The target is xanthine dehydrogenase from Chloroflexota.

Target sequence: MKNVYLEASSLAERDEKFVLATVVNTSGSTPQKPGACLLVRSDGSTVGTLGGGCVEGDIWFAAKEALRHNSEPIYKDYFLNEEIAAQDGLVCGGSMYFYIEPVLDPSSYTDLTKAISNAYDGVGAVAVATVVNSNNGNIGKRITILPSGKAEGTLGNKALDEEAINSAISCMPMGKTHRFETSSGDEIFVVAYTSPPSILLIGGGHVNVATAAIAESVGFRVFVADDRKEFANKDRFPMAEKLFVGPYKDSVKQFDITPNTAIVVASRGHQFDDVALEKAAETEAGYVGLIGSKRKTLLIYESMLKNGISIDRIKSIHAPVGLDLGGRDPSEIAISIVSEILAWRHGKTGKSLKIDDGLIERLVSKNSLSEEIQ

Starting minibinder sequence: MAFMSERIKRLAREWGTGKPSPEARELLEIMAEYFRRGNEANRRRAIRELRDNGLDDFLDALLARL

Every structure described here, and every gain, loss or tie, is a computational estimate rather than a measurement.

Is I8T/L11E/E26W/I30V harmful or helpful to the complex with the target? Helpful, by a large predicted margin over the starting design. In the binder's first helix, Thr8 keeps isoleucine's contacts with the target's Phe61 and Glu65 and adds a hydrogen bond to Glu65. Glu11 hydrogen-bonds to the target's His69, whereas leucine only grazed Arg68. In the second helix, Trp26 lies against the target's Lys64 as well as Arg68, while the smaller Val30 leaves Arg68 but stays on Trp60, Phe61 and Lys64.

Elsewhere, binder Ser5 gains hydrogen bonds to target Glu65, although binder Glu23 loses its salt bridge and Asn42 its hydrogen bonds. Better polar pairing around Glu65 and His69 may explain the gain, but no single swap can take the credit. This candidate becomes the current lead.

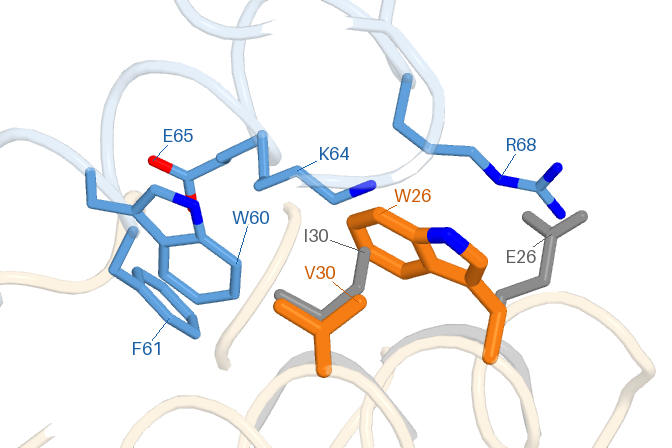
I30V and E26W beside target Trp60, Phe61, Lys64, Glu65 and Arg68, with old side chains in gray, new ones in orange and target residues in blue. Here and below, any dashes link polar atoms that lie close in one sampled model; some don't hold up in repeat predictions, and the text doesn't count them.

Does K19E/M31V damage binding to the target? It doesn't; predicted binding improves. Binder position 19 lies in a loop and makes no lasting target contact as either lysine or glutamate. In the second helix, Val31 rests on the target's Phe61, as methionine did. These contacts do not explain the gain, though shifts elsewhere may contribute: binder Asn39 now hydrogen-bonds to target Asp88, and binder Asn42 to the backbone of target Cys54. Both swaps are carried forward.

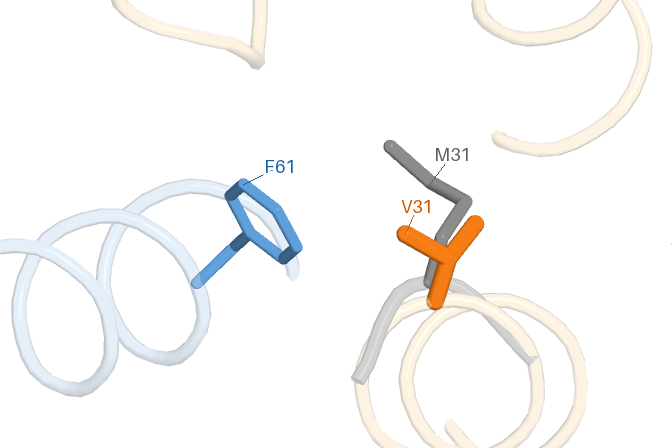
M31V beside the target's Phe61.

Does A2R/R7G/E23R/R45H raise binding? It doesn't; it sharply lowers predicted binding. Near the binder's N-terminus, Arg2 gains a backbone hydrogen bond to the target's Lys76, but Gly7 gives up the first helix's arginine contact with target His69. Arg23, in the second helix, still touches the target's Arg68 but now puts positive charge beside positive charge. In the third helix, His45 loses arginine's salt bridge to target Asp58. Repulsion and lost contacts are both plausible causes, and the current lead stays.

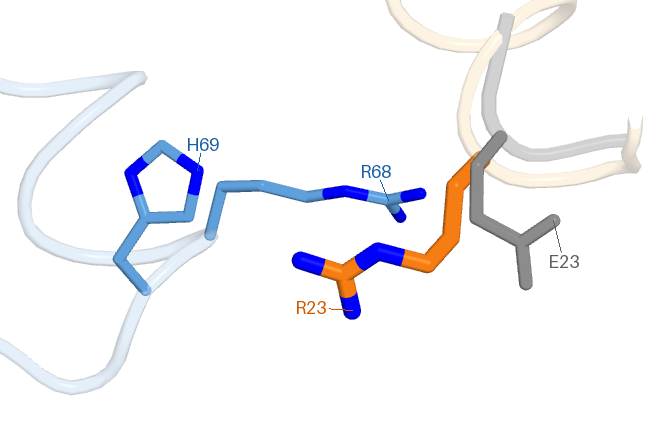
E23R beside the target's Arg68 and His69.

What does Y34F do to the interaction with the target? It loosens the modelled interaction. Tyr34, in the binder's second helix, sits against the target's Gly57, Trp60 and Phe61 and hydrogen-bonds to Asp58. Phenylalanine keeps Gly57 and Phe61 but loses both the hydrogen bond and the Trp60 contact. Since only a hydroxyl is removed, that group probably matters as a partner for Asp58 and perhaps helps position the ring. Tyrosine is retained.

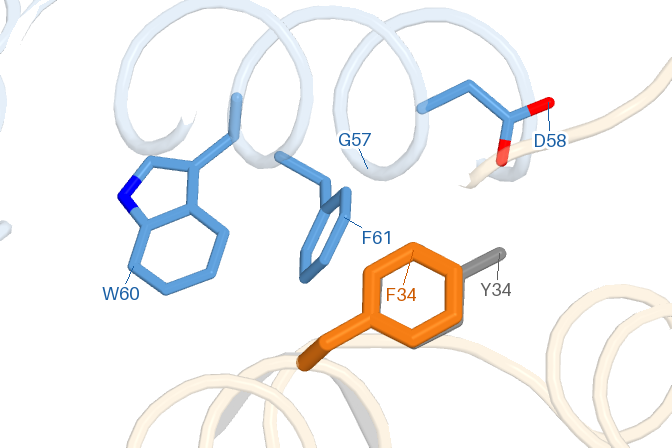
Y34F with target residues Gly57, Asp58, Trp60 and Phe61.

Claim: the A2W/S5Y/V31F/R45I candidate and the current lead bind the target about equally. True or false? False; the candidate is predicted to bind far worse. In the binder's opening loop, Tyr5 trades serine's hydrogen bonds to target Glu65 for contact with Glu65 and His69 and a hydrogen bond to Ser71. Trp2 and Phe31 both meet the target's Phe61, while the binder's Phe3, Met4 and Thr8 lose it, which suggests that the new rings displace existing packing. Ile45 touches target Glu83 but cannot replace the salt bridge to Asp58. The blame cannot be apportioned, and none of these swaps is kept.

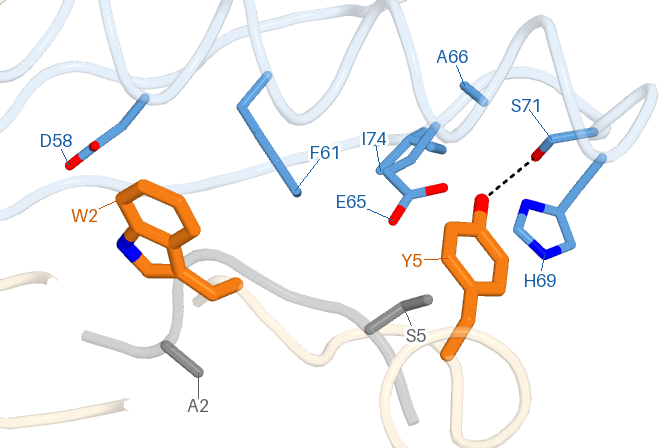
S5Y and A2W with target residues including Phe61, Glu65, His69 and Ser71.

Is N39E an upgrade? No, a predicted downgrade. Asn39, in the loop between the binder's second and third helices, hydrogen-bonds to the target's Asp88. Glutamate loses that bond and lies against target Gly53 and Cys54 instead. An amide can donate a hydrogen bond to aspartate, whereas a second carboxylate would be repelled, which probably accounts for the result. Asn39 stays.

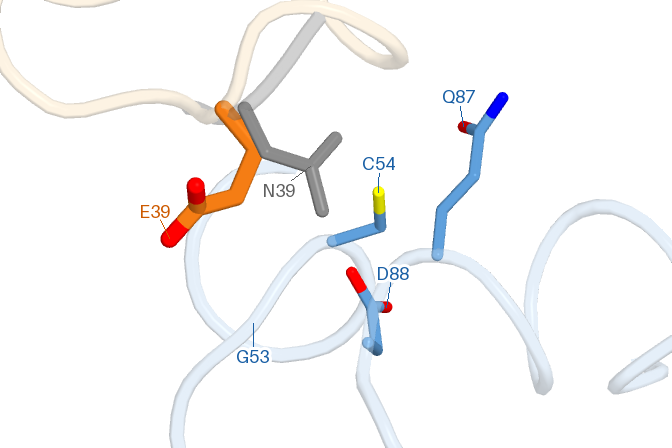
N39E with the target's Gly53, Cys54, Gln87 and Asp88.

Is S5H/R7T/E33F/R44I harmful or helpful to the complex? Harmful, and severely so in the prediction. In the current lead, binder Ser5 hydrogen-bonds to target Glu65, Arg7 leans on target His69, Glu33 in the second helix lies on target Trp60, and Arg44 in the third just brushes target Glu83 and Gln87. The candidate cannot be placed reliably on the target, so its new contacts are unknown. Losing serine's hydrogen bonds is one possible cause among several. The current lead is unchanged.

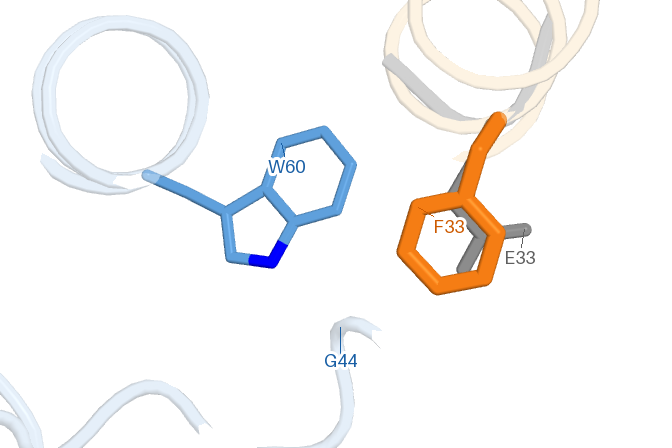
E33F near target Gly44 and Trp60, with the candidate laid onto the earlier design's pose.

Does A41P damage binding to the target? It doesn't; predicted binding is about level. Ala41 rests on the target's Gln87 at the start of the binder's third helix, and proline only skims that residue. Proline is often tolerated in a helix's first turn, which may be why it costs little here. Neighbouring Asn42 loses its hydrogen bonds to target Cys54 and Asp58, hinting that they are dispensable. With no clear gain, the swap is not adopted.

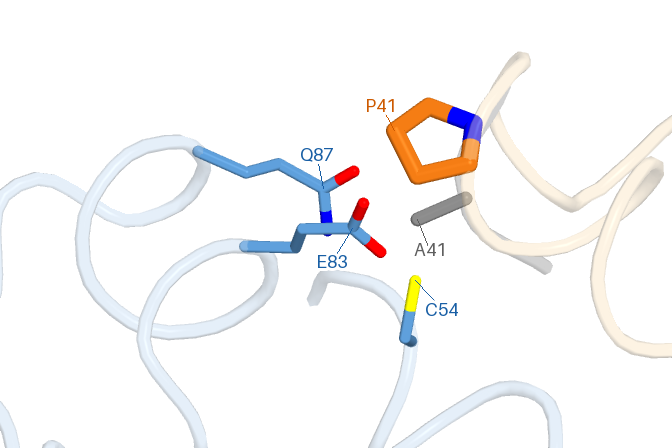
A41P beside the target's Cys54, Glu83 and Gln87.

Does E23R/N42Q raise binding? It doesn't; computed binding falls steeply. The binder's Glu23 touches target Arg68 in the current lead, while Asn42, in the third helix, fits against target Cys54 and hydrogen-bonds to its backbone and to Asp58. No dependable arrangement emerges for the candidate, so explanations are tentative. Arg23 may again face repulsion from Arg68, and the longer glutamine may fit poorly beside Cys54. Both swaps are dropped.

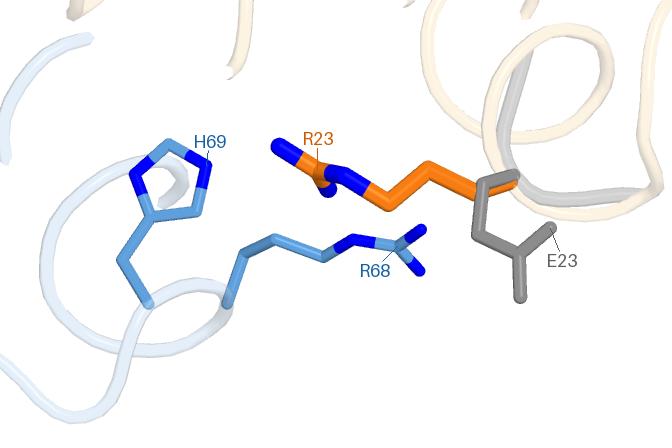
E23R near target Arg68 and His69, with the candidate superimposed on the earlier design's pose.

What does W26E do to the interaction with the target? It tightens the predicted interaction. Trp26, in the binder's second helix, lies against the target's Arg68. Glutamate preserves that contact and adds a salt bridge, so a complementary charge seems to suit this arginine better than a broad ring. Nearby, binder Leu27 now touches Arg68, and Glu23 exchanges its packing there for a backbone hydrogen bond. The swap restores the starting residue, suggesting that the first candidate improved without needing its tryptophan. This becomes the current lead.

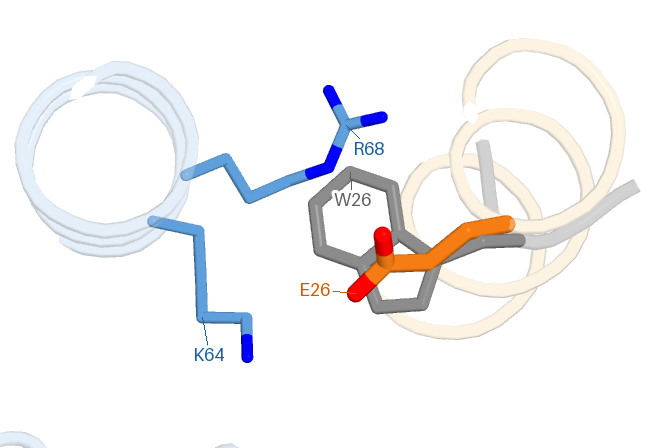
W26E beside the target's Lys64 and Arg68.

Claim: the T8K/R10E/V30H/N42E candidate and the current lead bind about equally. True or false? False; the candidate is expected to bind far worse, and its position on the target is too uncertain to show new contacts. Binder Arg10, in the first helix, has no stable target partner to lose. However, Thr8 hydrogen-bonds to target Glu65, Val30 nestles among target Trp60, Phe61 and Lys64, and Asn42 hydrogen-bonds to target Asp58. Histidine may be too bulky and polar for valine's place, and Glu42 may repel Asp58, but neither effect is isolated. The candidate is set aside.

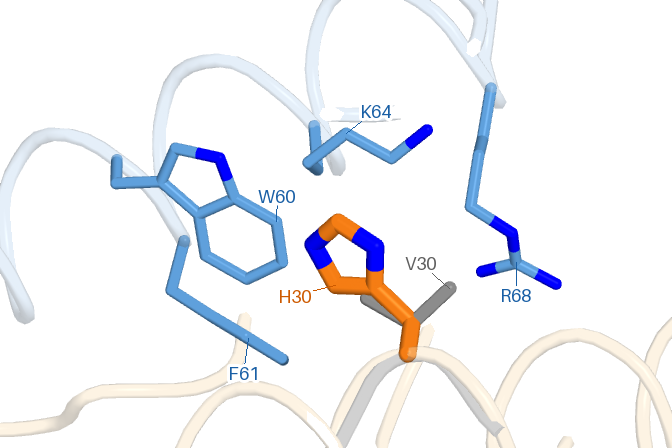
V30H near target Trp60, Phe61, Lys64 and Arg68, with the candidate overlaid on the earlier design's pose.

Is E33V/R45Y an upgrade? No, it is computed to be a downgrade. In the binder's second helix, Val33 touches the target's Trp60 just as glutamate did. In the third, Tyr45 finds no steady partner, and the salt bridge to target Asp58 disappears. That loss is the likelier cause, and a new salt bridge between binder Arg37 and target Glu56 apparently fails to compensate. The current lead stands.

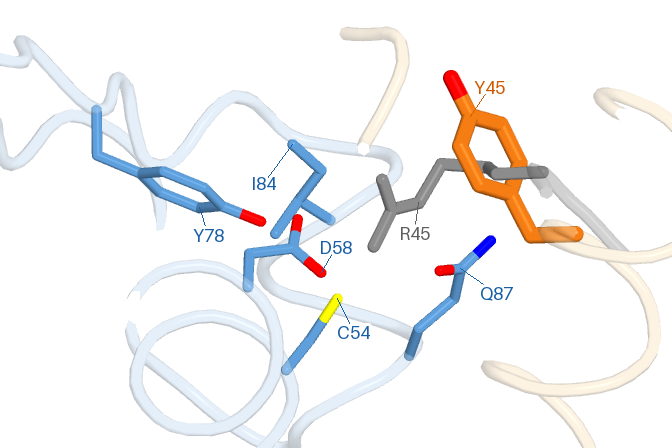
R45Y with the target's Cys54, Asp58, Tyr78, Ile84 and Gln87.

Is R37M/N42V harmful or helpful to the complex? Neither; the prediction is roughly neutral. At the end of the binder's second helix, Met37 keeps arginine's contact with target Trp60 but loses its hydrogen bond to the Gly44 backbone. Val42 likewise stays on target Cys54 while giving up the bond to Asp58. New contacts from the binder's Asn39 and Ala41 around target Ile84 and Gln87 may offset these losses, or the lost bonds may matter little. The swaps are not carried forward.

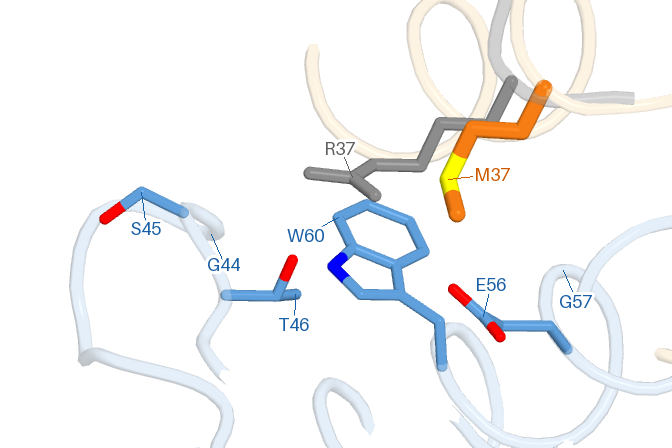
R37M with target residues including Gly44, Glu56 and Trp60.

Does Y34N damage binding to the target? It does; predicted binding suffers greatly. The binder's Tyr34 reaches from the second helix across the target's Gly57, Asp58, Trp60 and Phe61, and hydrogen-bonds to Asp58. With asparagine there, no trustworthy placement is found. Its amide can form hydrogen bonds, but it is probably too short to reach the same partner and cannot supply the ring's surface. The milder loss with phenylalanine suggests that ring and hydroxyl both contribute. Tyr34 stays.

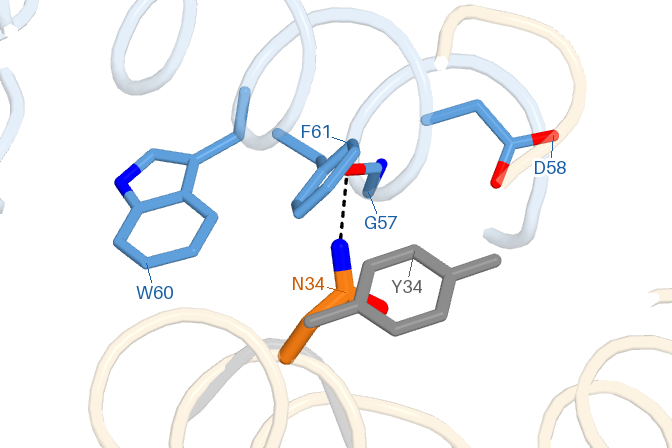
Y34N near target Gly57, Asp58, Trp60 and Phe61, with the candidate laid onto the earlier design's pose.

The best design overall is the one reached with W26E. It differs from the start by I8T/L11E/K19E/I30V/M31V and is predicted to bind far better, with a confidently modelled interface.

Final sequence: MAFMSERTKREAREWGTGEPSPEARELLEVVAEYFRRGNEANRRRAIRELRDNGLDDFLDALLARL

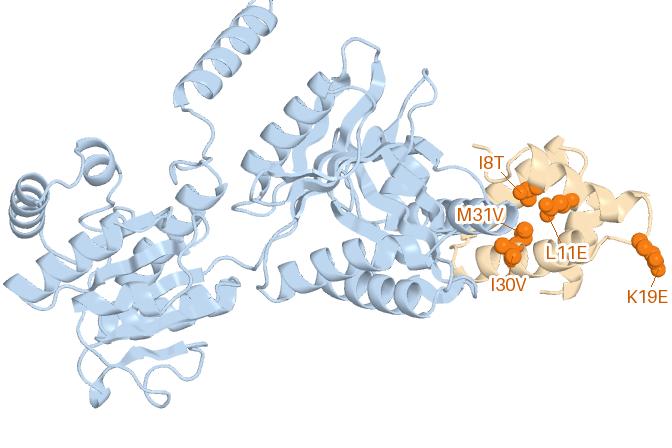
The whole final complex, with the target in pale blue, the binder in pale orange and side chains that differ from the start as orange spheres.

The predictions favor a binder that covers the target's Trp60 and Phe61 and complements the charges around them. The clearest preferences, from single swaps, are tyrosine at binder position 34 for that aromatic patch and Asp58, glutamate over tryptophan at 26 for Arg68, and asparagine over glutamate at 39 near Asp88. Grouped swaps lend less certain support to compact valines at 30 and 31, small hydroxyl side chains at 5 and 8 for target Glu65, and glutamate at 11 for target Arg68 and His69. They also point to arginine at 45 for target Asp58, since every candidate lacking it fares worse.

Binder positions 37, 41 and 42 appear more forgiving, although glutamine and glutamate at 42 occur only in much poorer candidates. The predictions argue against removing the ring or hydroxyl of Tyr34 and, more tentatively, against placing positive charge beside the target's Arg68 or crowding extra rings around its Phe61.